# Fitting an antibody Fv to an EthD domain-containing protein

This site asks a binder to cover exposed nonpolar side chains while also satisfying the charges and backbone groups beside them, which give up water when an interface forms. The target is an EthD domain-containing protein from Alphaproteobacteria, and the binder is an antibody Fv. All structures and binding outcomes here come from computer prediction, and none has been measured.

Target sequence: MFKAIILLKRRDDLPEAQFRDWWLSGHAPLVRQLPGLRKAVFNLLHEAPYDGVSELWFDSQADFEAAYATEAGKAVAADTLAHVSARIRMLAEEHVIVGA

Starting Fv: VH: EVKLHQSGAELVNPGASVKISCKAPGYDIRLANIEWVKQRPGHGLEWIGEIAPFNGQTNYNEKFKDKATFTADTSSNTAYMQLSSLTSDDSAVYYCAKTFPDYWGQGTTVTVSS VL: DIELTQSPSSMYASLGERVTITCKASQDVYSLLNWFQQKPGKSPKTLIYHADKLIDGVPSRFSGSGSGQDYSLIISSLEFEDMGIYYCLQFMDFPVTFGGGTKLELK

Predicted structure:
Amino acid sequence: MFKAIILLKRRDDLPEAQFRDWWLSGHAPLVRQLPGLRKAVFNLLHEAPYDGVSELWFDSQADFEAAYATEAGKAVAADTLAHVSARIRMLAEEHVIVGA
Amino acid sequence: EVKLHQSGAELVNPGASVKISCKAPGYDIRLANIEWVKQRPGHGLEWIGEIAPFNGQTNYNEKFKDKATFTADTSSNTAYMQLSSLTSDDSAVYYCAKTFPDYWGQGTTVTVSS
Amino acid sequence: DIELTQSPSSMYASLGERVTITCKASQDVYSLLNWFQQKPGKSPKTLIYHADKLIDGVPSRFSGSGSGQDYSLIISSLEFEDMGIYYCLQFMDFPVTFGGGTKLELK
């Protein structure tokens, strides 16, 4: 299973409450449209310089890249870029230490 | 009042390298990407690439990936672009800009002597 | 690469005129399009971000419109200080690309 971690900093002109409302209510529905997405978790950060971290799971890195090349993926990327001053995509190798 | 301050003009010999600085005194540079742009008369504006100073992640325009190298020093709140193997085609004004260019540096003129 | 075609490449206008400058993208840029002004010997100054949002401190006579592939910068009543070159840029897809510019001169 492949995992992307996406670190987000809201634009200077976007209040924290408006970023939260956009991210969870406006943006999350677009993310649900990504083909091949297995799981997604949005983490609101508190008392941190950055505002949010999303975790996206796909079967492979190729599937992640293919998803973002689709029209649904372009819409997700554009919506993100419209609301942030930084978007940092990090590829992750997940190692579960304690299971459910 | 947030501004980017670039290093001064450079007159350099062909084959040399130059390093342009971009200081951001008004905000923590880890909180935004820094864009680099080239401007020449008759060639318009060209995006060279960007750096995320938070973790040093870079994204280069393919045209410039063998010409430019981006770094950032978060302790001095400064981003850098090094241009290598200079030719007359590299003579231009170079700008840094804060992510999705909200505002631009004043520009650094590089002149490669013939 | 996404190509941006600006029209016109240059124009003359009188003080008080309404000026419209267009930018056509080769594909949908999802309103991730900025407009900036550059005066001779000066650094660029962003006017409009995300197609239609005015940067703080920019006069309200400037506005932007458009979506998809077709965008416009509008100056509702031209002032002397508005002379210069206007550019669009897109950041929907990499590389970031620029329009060829529109030079605005006083008639």
């Amino acid at each position: 299973m492949f995992k992307a971690i996406i670190l987000l900093k809201r634009r200077d002109d976007l209040p924290e409450a408006q970023f939260r409302d956009w991210w969870l209510s406006g943006h999350a529905p677009l993310v649900r449209q990504l083909p091949g997405l297995r799981k997604a978790v949005f983490n609101l950060l508190h008392e941190a310089p950055y505002d949010g971290v999303s975790e996206l799971w796909f079967d492979s890195q190729a599937d992640f890249e293919a998803a973002y090349a689709t029209e649904a993926g372009k819409a997700v990327a554009a919506d993100t870029l419209a609301h942030v001053s930084a978007r940092i995509r990090m590829l992750a190798e997940e190692h579960v230490i304690v299971g459910a | 009042e947030v501004k980017l301050h670039q290093s001064g003009a450079e007159l350099v010999n062909p084959g040399a390298s130059v390093k342009i600085s971009c200081k951001a005194p008004g905000y923590d540079i880890r909180l935004a990407n820094i864009e680099w742009v080239k401007q020449r008369p008759g060639h318009g504006l060209e995006w060279i690439g960007e750096i995320a100073p938070f973790n040093g992640q870079t994204n280069y325009n393919e045209k410039f990936k063998d010409k430019a190298t981006f770094t950032a020093d978060t302790s001095s709140n400064t981003a850098y672009m090094q241009l290598s193997s200079l030719t007359s085609d590299d003579s231009a004004v170079y700008y840094c800009a804060k992510t999705f260019p909200d505002y631009w540096g004043q520009g650094t003129t590089v002149t490669v002597s013939s | 690469d996404i190509e941006l075609t600006q029209s016109p490449s240059s124009m003359y206008a009188s003080l008080g005129e309404r000026v419209t400058i267009t930018c056509k993208a080769s594909q949908d840029v999802y309103s991730l399009l900025n407009w900036f002004q550059q005066k001779p010997g000066k650094s660029p100054k962003t006017l409009i971000y995300h197609a239609d949002k005015l940067i703080d401190g920019v006069p309200s006579r400037f506005s932007g419109s458009g979506s998809g592939q077709d965008y416009s910068l509008i100056i509702s009543s031209l002032e002397f200080e508005d002379m210069g070159i206007y550019y669009c840029l897109q950041f929907m897809d990499f590389p970031v690309t620029f329009g060829g510019g529109t030079k605005l001169e006083l008639k």

Numbering runs sequentially along each chain, without a standard antibody scheme. Binder residues are marked VH or VL, and unmarked residues belong to the target.

At the start, CDR-H1 and CDR-H2 cover Pro49, Tyr50 and the strand running from Ser85 to Arg89. CDR-H3 forms salt bridges with the loop residues Arg11 and Asp12, while VL lies along the helix from Glu71 to Ala82. Each design is made from the best one so far, the incumbent, and compared with it.

## CDR-H3 and CDR-H2 along the strand

The first design changes VH threonine 99 to isoleucine, and this form of the binder is predicted to grip the target less tightly. The threonine, in CDR-H3, rests against Ser85 and hydrogen-bonds to its backbone. Isoleucine is also branched, but it is larger and has no hydroxyl, so it may suit this polar spot poorly. That is an inference, since the variant cannot be placed reliably on the target. Threonine stays.

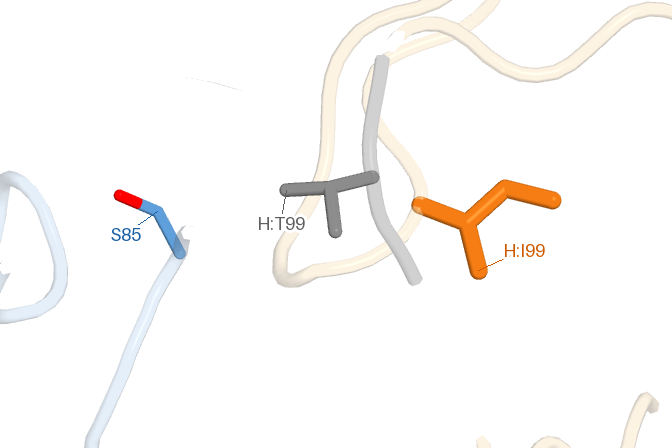
VH threonine 99 to isoleucine beside Ser85, with the old side chain in gray, the new one in orange and the target in blue. Here and below, any dashes link polar atoms that lie close in one sampled model; the text goes by what most predictions agree on, which may be fewer bonds.

As a variant of the incumbent, VH phenylalanine 100 to isoleucine is predicted to be a weaker binder. This CDR-H3 ring has no consistent contact with the target in the starting design, and the variant has no trustworthy binding geometry. The contacts therefore do not explain the loss, and the replacement is dropped.

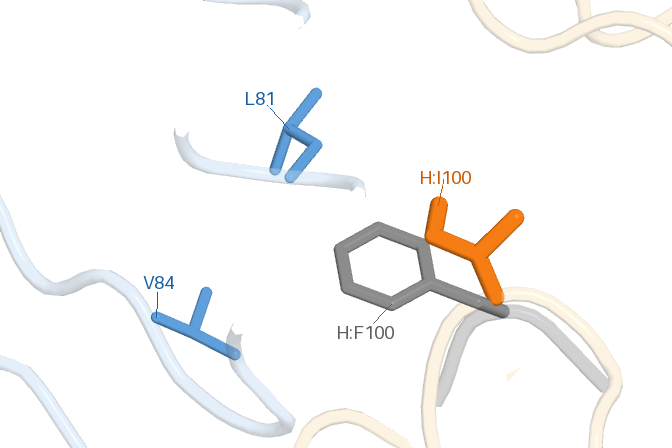
VH phenylalanine 100 to isoleucine, with target Leu81 and Val84.

For VH phenylalanine 54 to leucine, predicted affinity goes up. The CDR-H2 ring lies against Leu7, Tyr50 and Ile88, whereas leucine keeps Tyr50 and Ile88 and lets go of Leu7. A smaller, more flexible hydrophobe may settle more comfortably here, even though it reaches less of the target. This design becomes the incumbent.

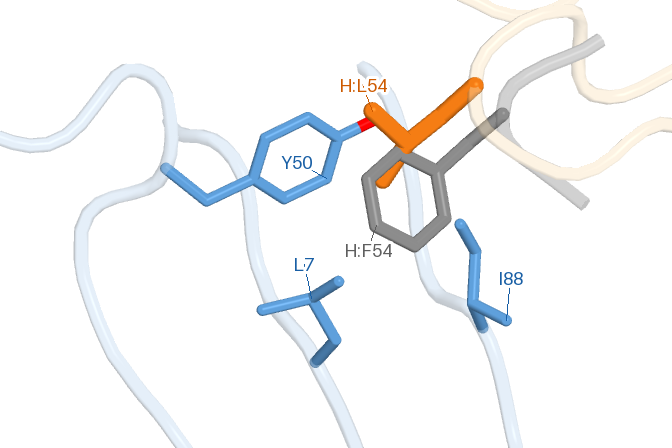
VH phenylalanine 54 to leucine, with target Leu7, Tyr50 and Ile88.

## The helix face and the neighboring loops

Upon changing VL tyrosine 30 to phenylalanine and VL leucine 32 to valine, the complex is expected to form about as readily. Both sit in CDR-L1, facing the helix. Phenylalanine trades the hydrogen bond to Glu71 for simple packing, keeps Lys74 and loses Ala78. The shorter valine holds Ala78 and Leu81 but no longer reaches Ala82.

Elsewhere, VL Phe91 closes onto Leu81, while VL Asp28 approaches Glu71 and VL Asp56 approaches Asp13, bringing like charges together. Gains and losses may cancel, but the effects of the replacements cannot be separated. Neither is kept.

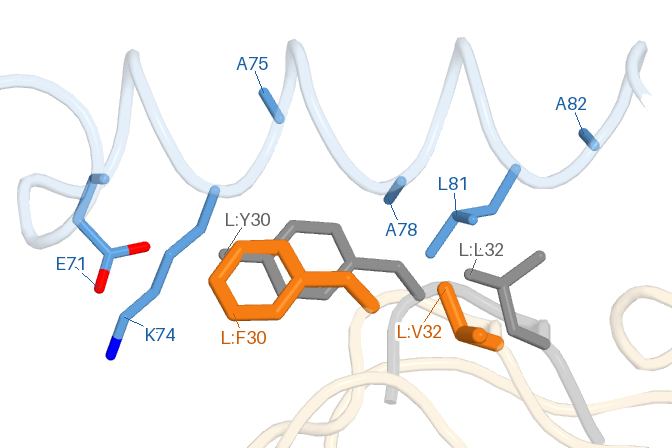
VL tyrosine 30 to phenylalanine and VL leucine 32 to valine, with target Glu71, Lys74, Ala78, Leu81 and Ala82.

The form carrying VH leucine 31 to methionine and VL tyrosine 30 to asparagine is predicted to grip far less tightly. In the incumbent, the CDR-H1 leucine lies against Lys9, Pro49 and Tyr50 and makes a backbone hydrogen bond to Ser85. The tyrosine bonds to Glu71 and covers Lys74 and Ala78. Asparagine probably cannot span that stretch of helix, and methionine may fit differently from a branched leucine. With no dependable model of the complex, either or both could be responsible, and both are discarded.

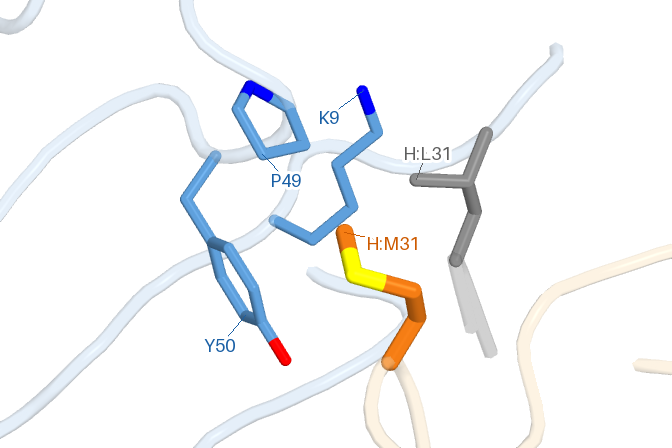
VH leucine 31 to methionine, with target Lys9, Pro49 and Tyr50.

Changing VL tyrosine 49 to valine gives a weaker predicted binder than the incumbent. This framework tyrosine hydrogen-bonds to Asp13 in the charged loop. Valine has neither the reach nor the hydroxyl and makes no lasting contact. New packing between VL Phe91 and Leu81 apparently does not compensate, so tyrosine stays.

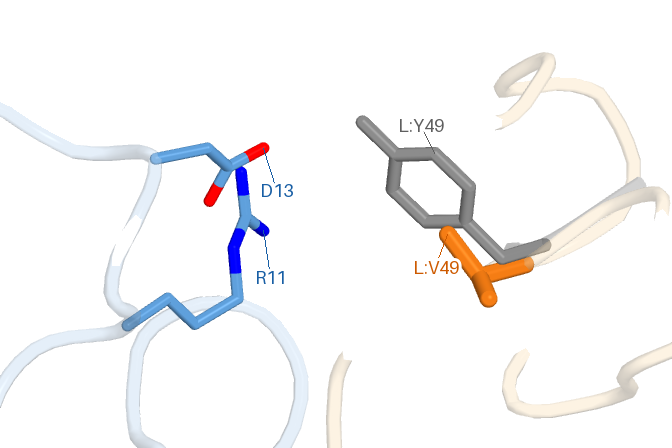
VL tyrosine 49 to valine, with target Arg11 and Asp13.

## From Leu81 to Ile88

With VL phenylalanine 91 to lysine, predicted affinity goes down sharply. The CDR-L3 ring only grazes Leu81, which hardly accounts for so large a loss, and the variant finds no convincing position on the target. This part of CDR-L3 often lies near the junction of VH and VL, so the ring may support the shape of the binding surface. The incumbent stands.

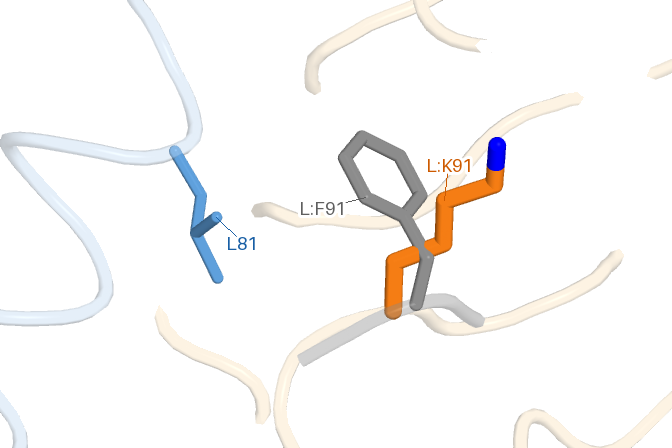
VL phenylalanine 91 to lysine, with target Leu81.

Upon changing VH asparagine 33 to phenylalanine, the complex is predicted to form far less readily. This CDR-H1 residue pairs with Ser85 through a backbone-to-backbone hydrogen bond. Phenylalanine could make the same bond in principle, but the main chains must come close, and a bulky ring may prevent that. The variant's placement is too uncertain to confirm this. Asparagine is retained.

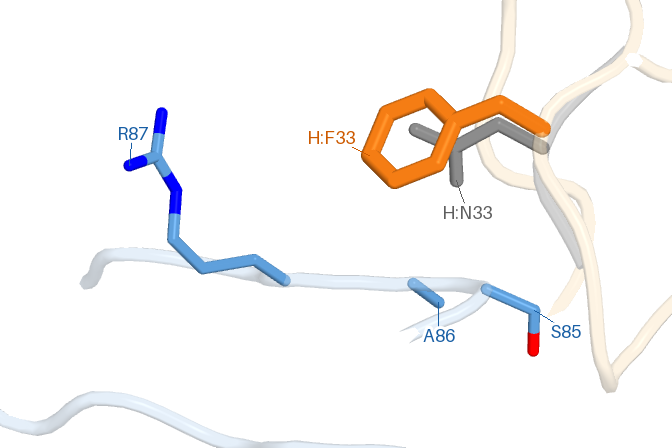
VH asparagine 33 to phenylalanine, laid onto the earlier design's pose, with target Ser85, Ala86 and Arg87.

The form combining VH alanine 32 to isoleucine with VH asparagine 55 to valine is modelled as gripping about as tightly as the incumbent. In CDR-H1, isoleucine only brushes Ser85 and Ala86, just as alanine does. In CDR-H2, valine turns a glancing contact with Ile88 into proper packing, and VH Tyr27 also gains a hydrogen bond to Asp12. The added contacts bring no clear net benefit, and the pair is not carried forward.

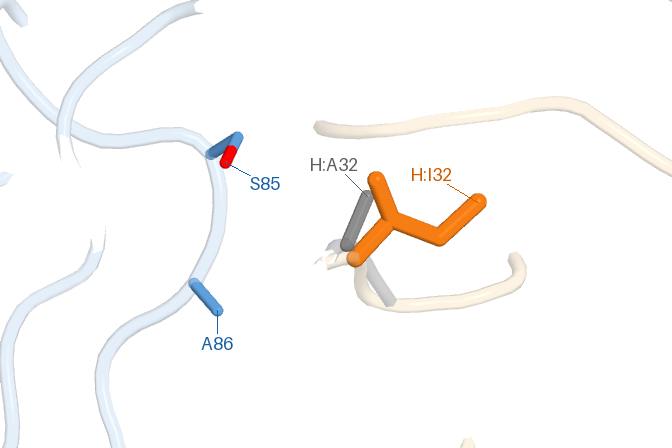
VH alanine 32 to isoleucine, with target Ser85 and Ala86.

As a variant of the incumbent, VL phenylalanine 91 to leucine is expected to be a far weaker binder. The ring's contact with Leu81 is marginal, yet once again no reliable complex emerges without it. Since leucine is nonpolar, charge alone cannot explain the losses at this position. The size or flat shape of phenylalanine seems to matter, and it stays.

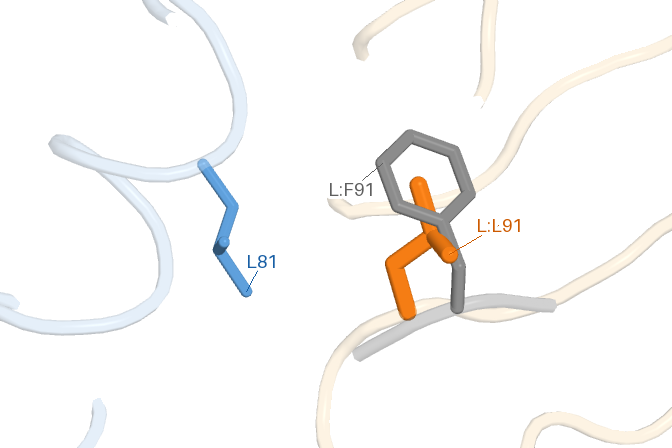
VL phenylalanine 91 to leucine, with target Leu81.

For VH asparagine 55 to valine on its own, predicted affinity goes up by a large margin. Valine nestles against Ile88, which asparagine only skims, plausibly giving that hydrophobic side chain a better-matched neighbor. The interface also adjusts: VH Tyr27 packs against Asp12 and hydrogen-bonds to it, VH Asn33 meets Ala86, and VH Leu31 leaves Tyr50. This is the new incumbent.

The earlier paired design differs from this one only by VH alanine 32 to isoleucine, so that replacement evidently masks the benefit. A neutral pair can hide opposing effects.

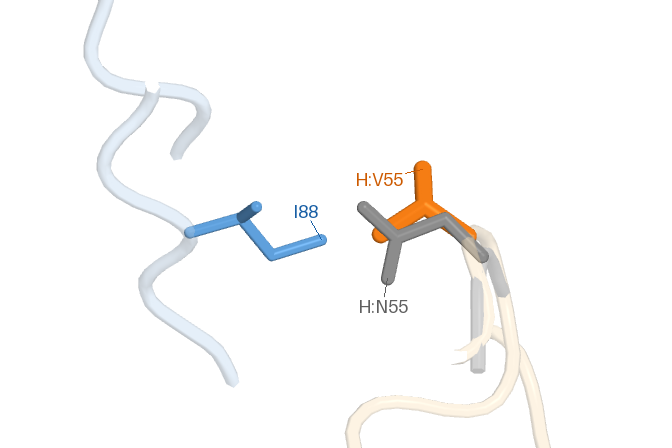
VH asparagine 55 to valine, with target Ile88.

## CDR-H1 beside Pro49 and Tyr50

Upon changing VH arginine 30 to threonine, the modelled complex forms less readily. The backbone hydrogen bond to Tyr50 survives, but VH Tyr27 loses its bond to Asp12 and VH Asn33 comes away from Ala86. VH Thr99 regains a hydrogen bond to the Ser85 backbone, which is apparently not enough. Arginine may help position CDR-H1 as a whole, and it is kept.

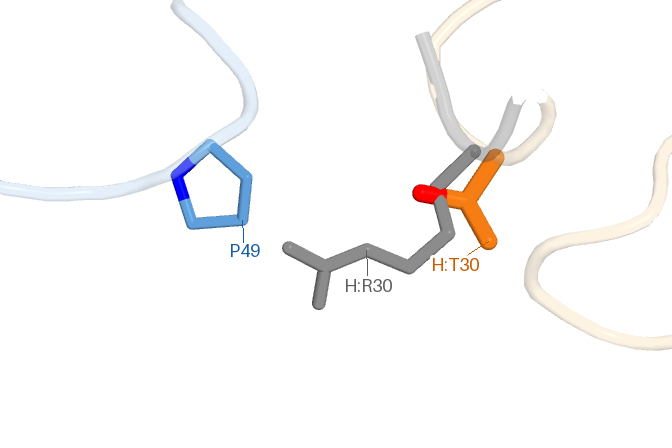
VH arginine 30 to threonine, with target Pro49.

The VH leucine 31 to serine form is predicted to hold the target less tightly. Serine preserves the backbone hydrogen bond to Ser85 but gives up the packing against Lys9 and Pro49, and VH Tyr27 loses its contacts with Asp12. A proline ring and a lysine's methylene chain offer nonpolar surface that serine is probably too small and polar to cover. Leucine remains.

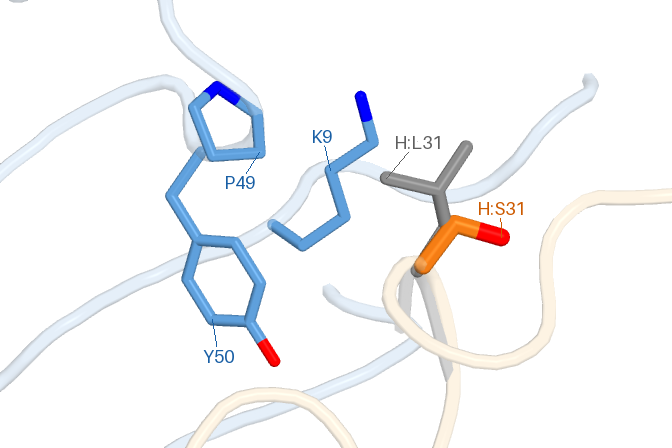
VH leucine 31 to serine, with target Lys9, Pro49 and Tyr50.

## CDR-L3 and CDR-H3 near the target's arginines

Changing VL phenylalanine 94 to tyrosine gives a binder predicted to be about as effective as the incumbent. The CDR-L3 phenylalanine makes only faint contact with Arg87, and tyrosine finds no steady partner on the target. The added hydroxyl seems to have little to do at this edge of the interface, and it is not adopted.

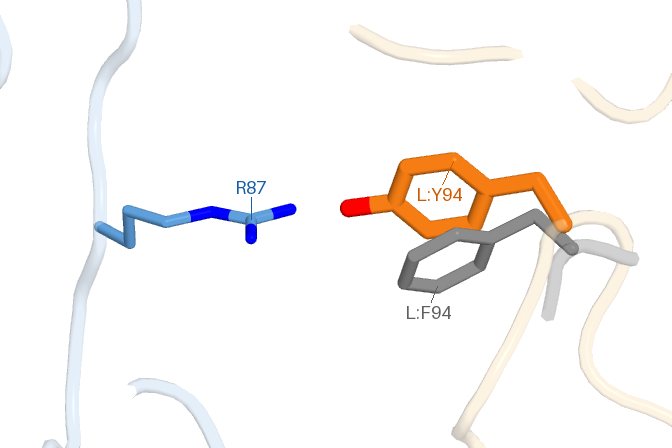
VL phenylalanine 94 to tyrosine, with target Arg87.

With VH phenylalanine 100 to asparagine and VH aspartate 102 to glutamate together, predicted affinity goes up. In the current incumbent the phenylalanine lies against Leu81, whereas asparagine sits lightly near Arg11, Leu81 and Val84. Glutamate keeps the salt bridge that aspartate makes with Arg11.

The longer acid may reach Arg11 more comfortably, or a polar neighbor may suit that charged surface, but neither replacement is tested alone. Despite the earlier loss with isoleucine, VH position 100 does not need a ring in this setting. Both replacements are kept.

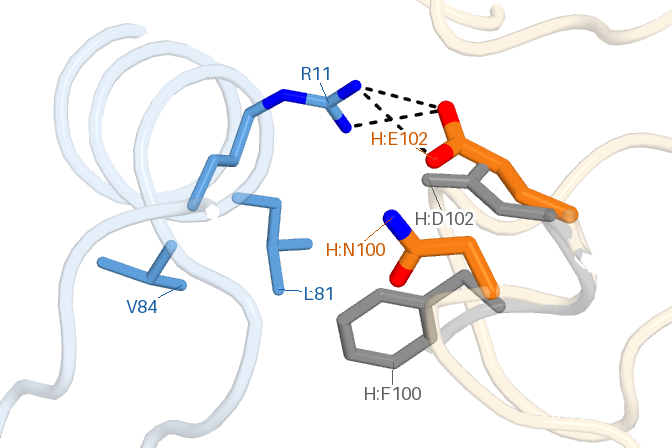
VH phenylalanine 100 to asparagine and VH aspartate 102 to glutamate, with target Arg11, Leu81 and Val84.

## The whole interface

That last design is the best overall, with a confidently modelled interface and far better predicted binding than the start. It carries VH Leu54, VH Val55, VH Asn100 and VH Glu102, and VL is unchanged.

Final Fv: VH: EVKLHQSGAELVNPGASVKISCKAPGYDIRLANIEWVKQRPGHGLEWIGEIAPLVGQTNYNEKFKDKATFTADTSSNTAYMQLSSLTSDDSAVYYCAKTNPEYWGQGTTVTVSS VL: DIELTQSPSSMYASLGERVTITCKASQDVYSLLNWFQQKPGKSPKTLIYHADKLIDGVPSRFSGSGSGQDYSLIISSLEFEDMGIYYCLQFMDFPVTFGGGTKLELK

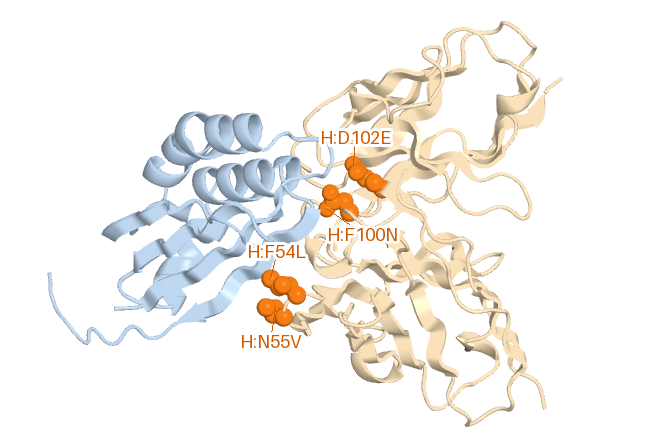
The final complex, with the target in pale blue, the binder in pale orange and the side chains that differ from the start as orange spheres.

The predictions favor modest aliphatic side chains around Ile88, with VH Leu54 and VH Val55 joining VH Ala52. They also favor leucine at VH position 31, against Lys9 and Pro49. Hydrogen bonds involving backbone groups frame this packing, linking VH Arg30 to Tyr50, VH Leu31 and VH Asn33 to Ser85, and VH Gln57 to Arg89.

At the charged loop, the favored partners are VH Lys98 for Asp12, VL Tyr49 for Asp13 and an acid at VH position 102 for Arg11, with glutamate alongside VH Asn100 the best combination tried. The helix is covered by VL Tyr30, VL Leu32, VL His50 and VL Met92, and it tolerates the conservative pair of replacements in CDR-L1.

The predictions argue against added nonpolar bulk near Ser85, at VH positions 32, 33 and 99, and against isoleucine at VH position 100. They also disfavor shortening VH Arg30, VH Leu31 or VL Tyr49, and they strongly favor keeping VL Phe91, however little of the target it touches.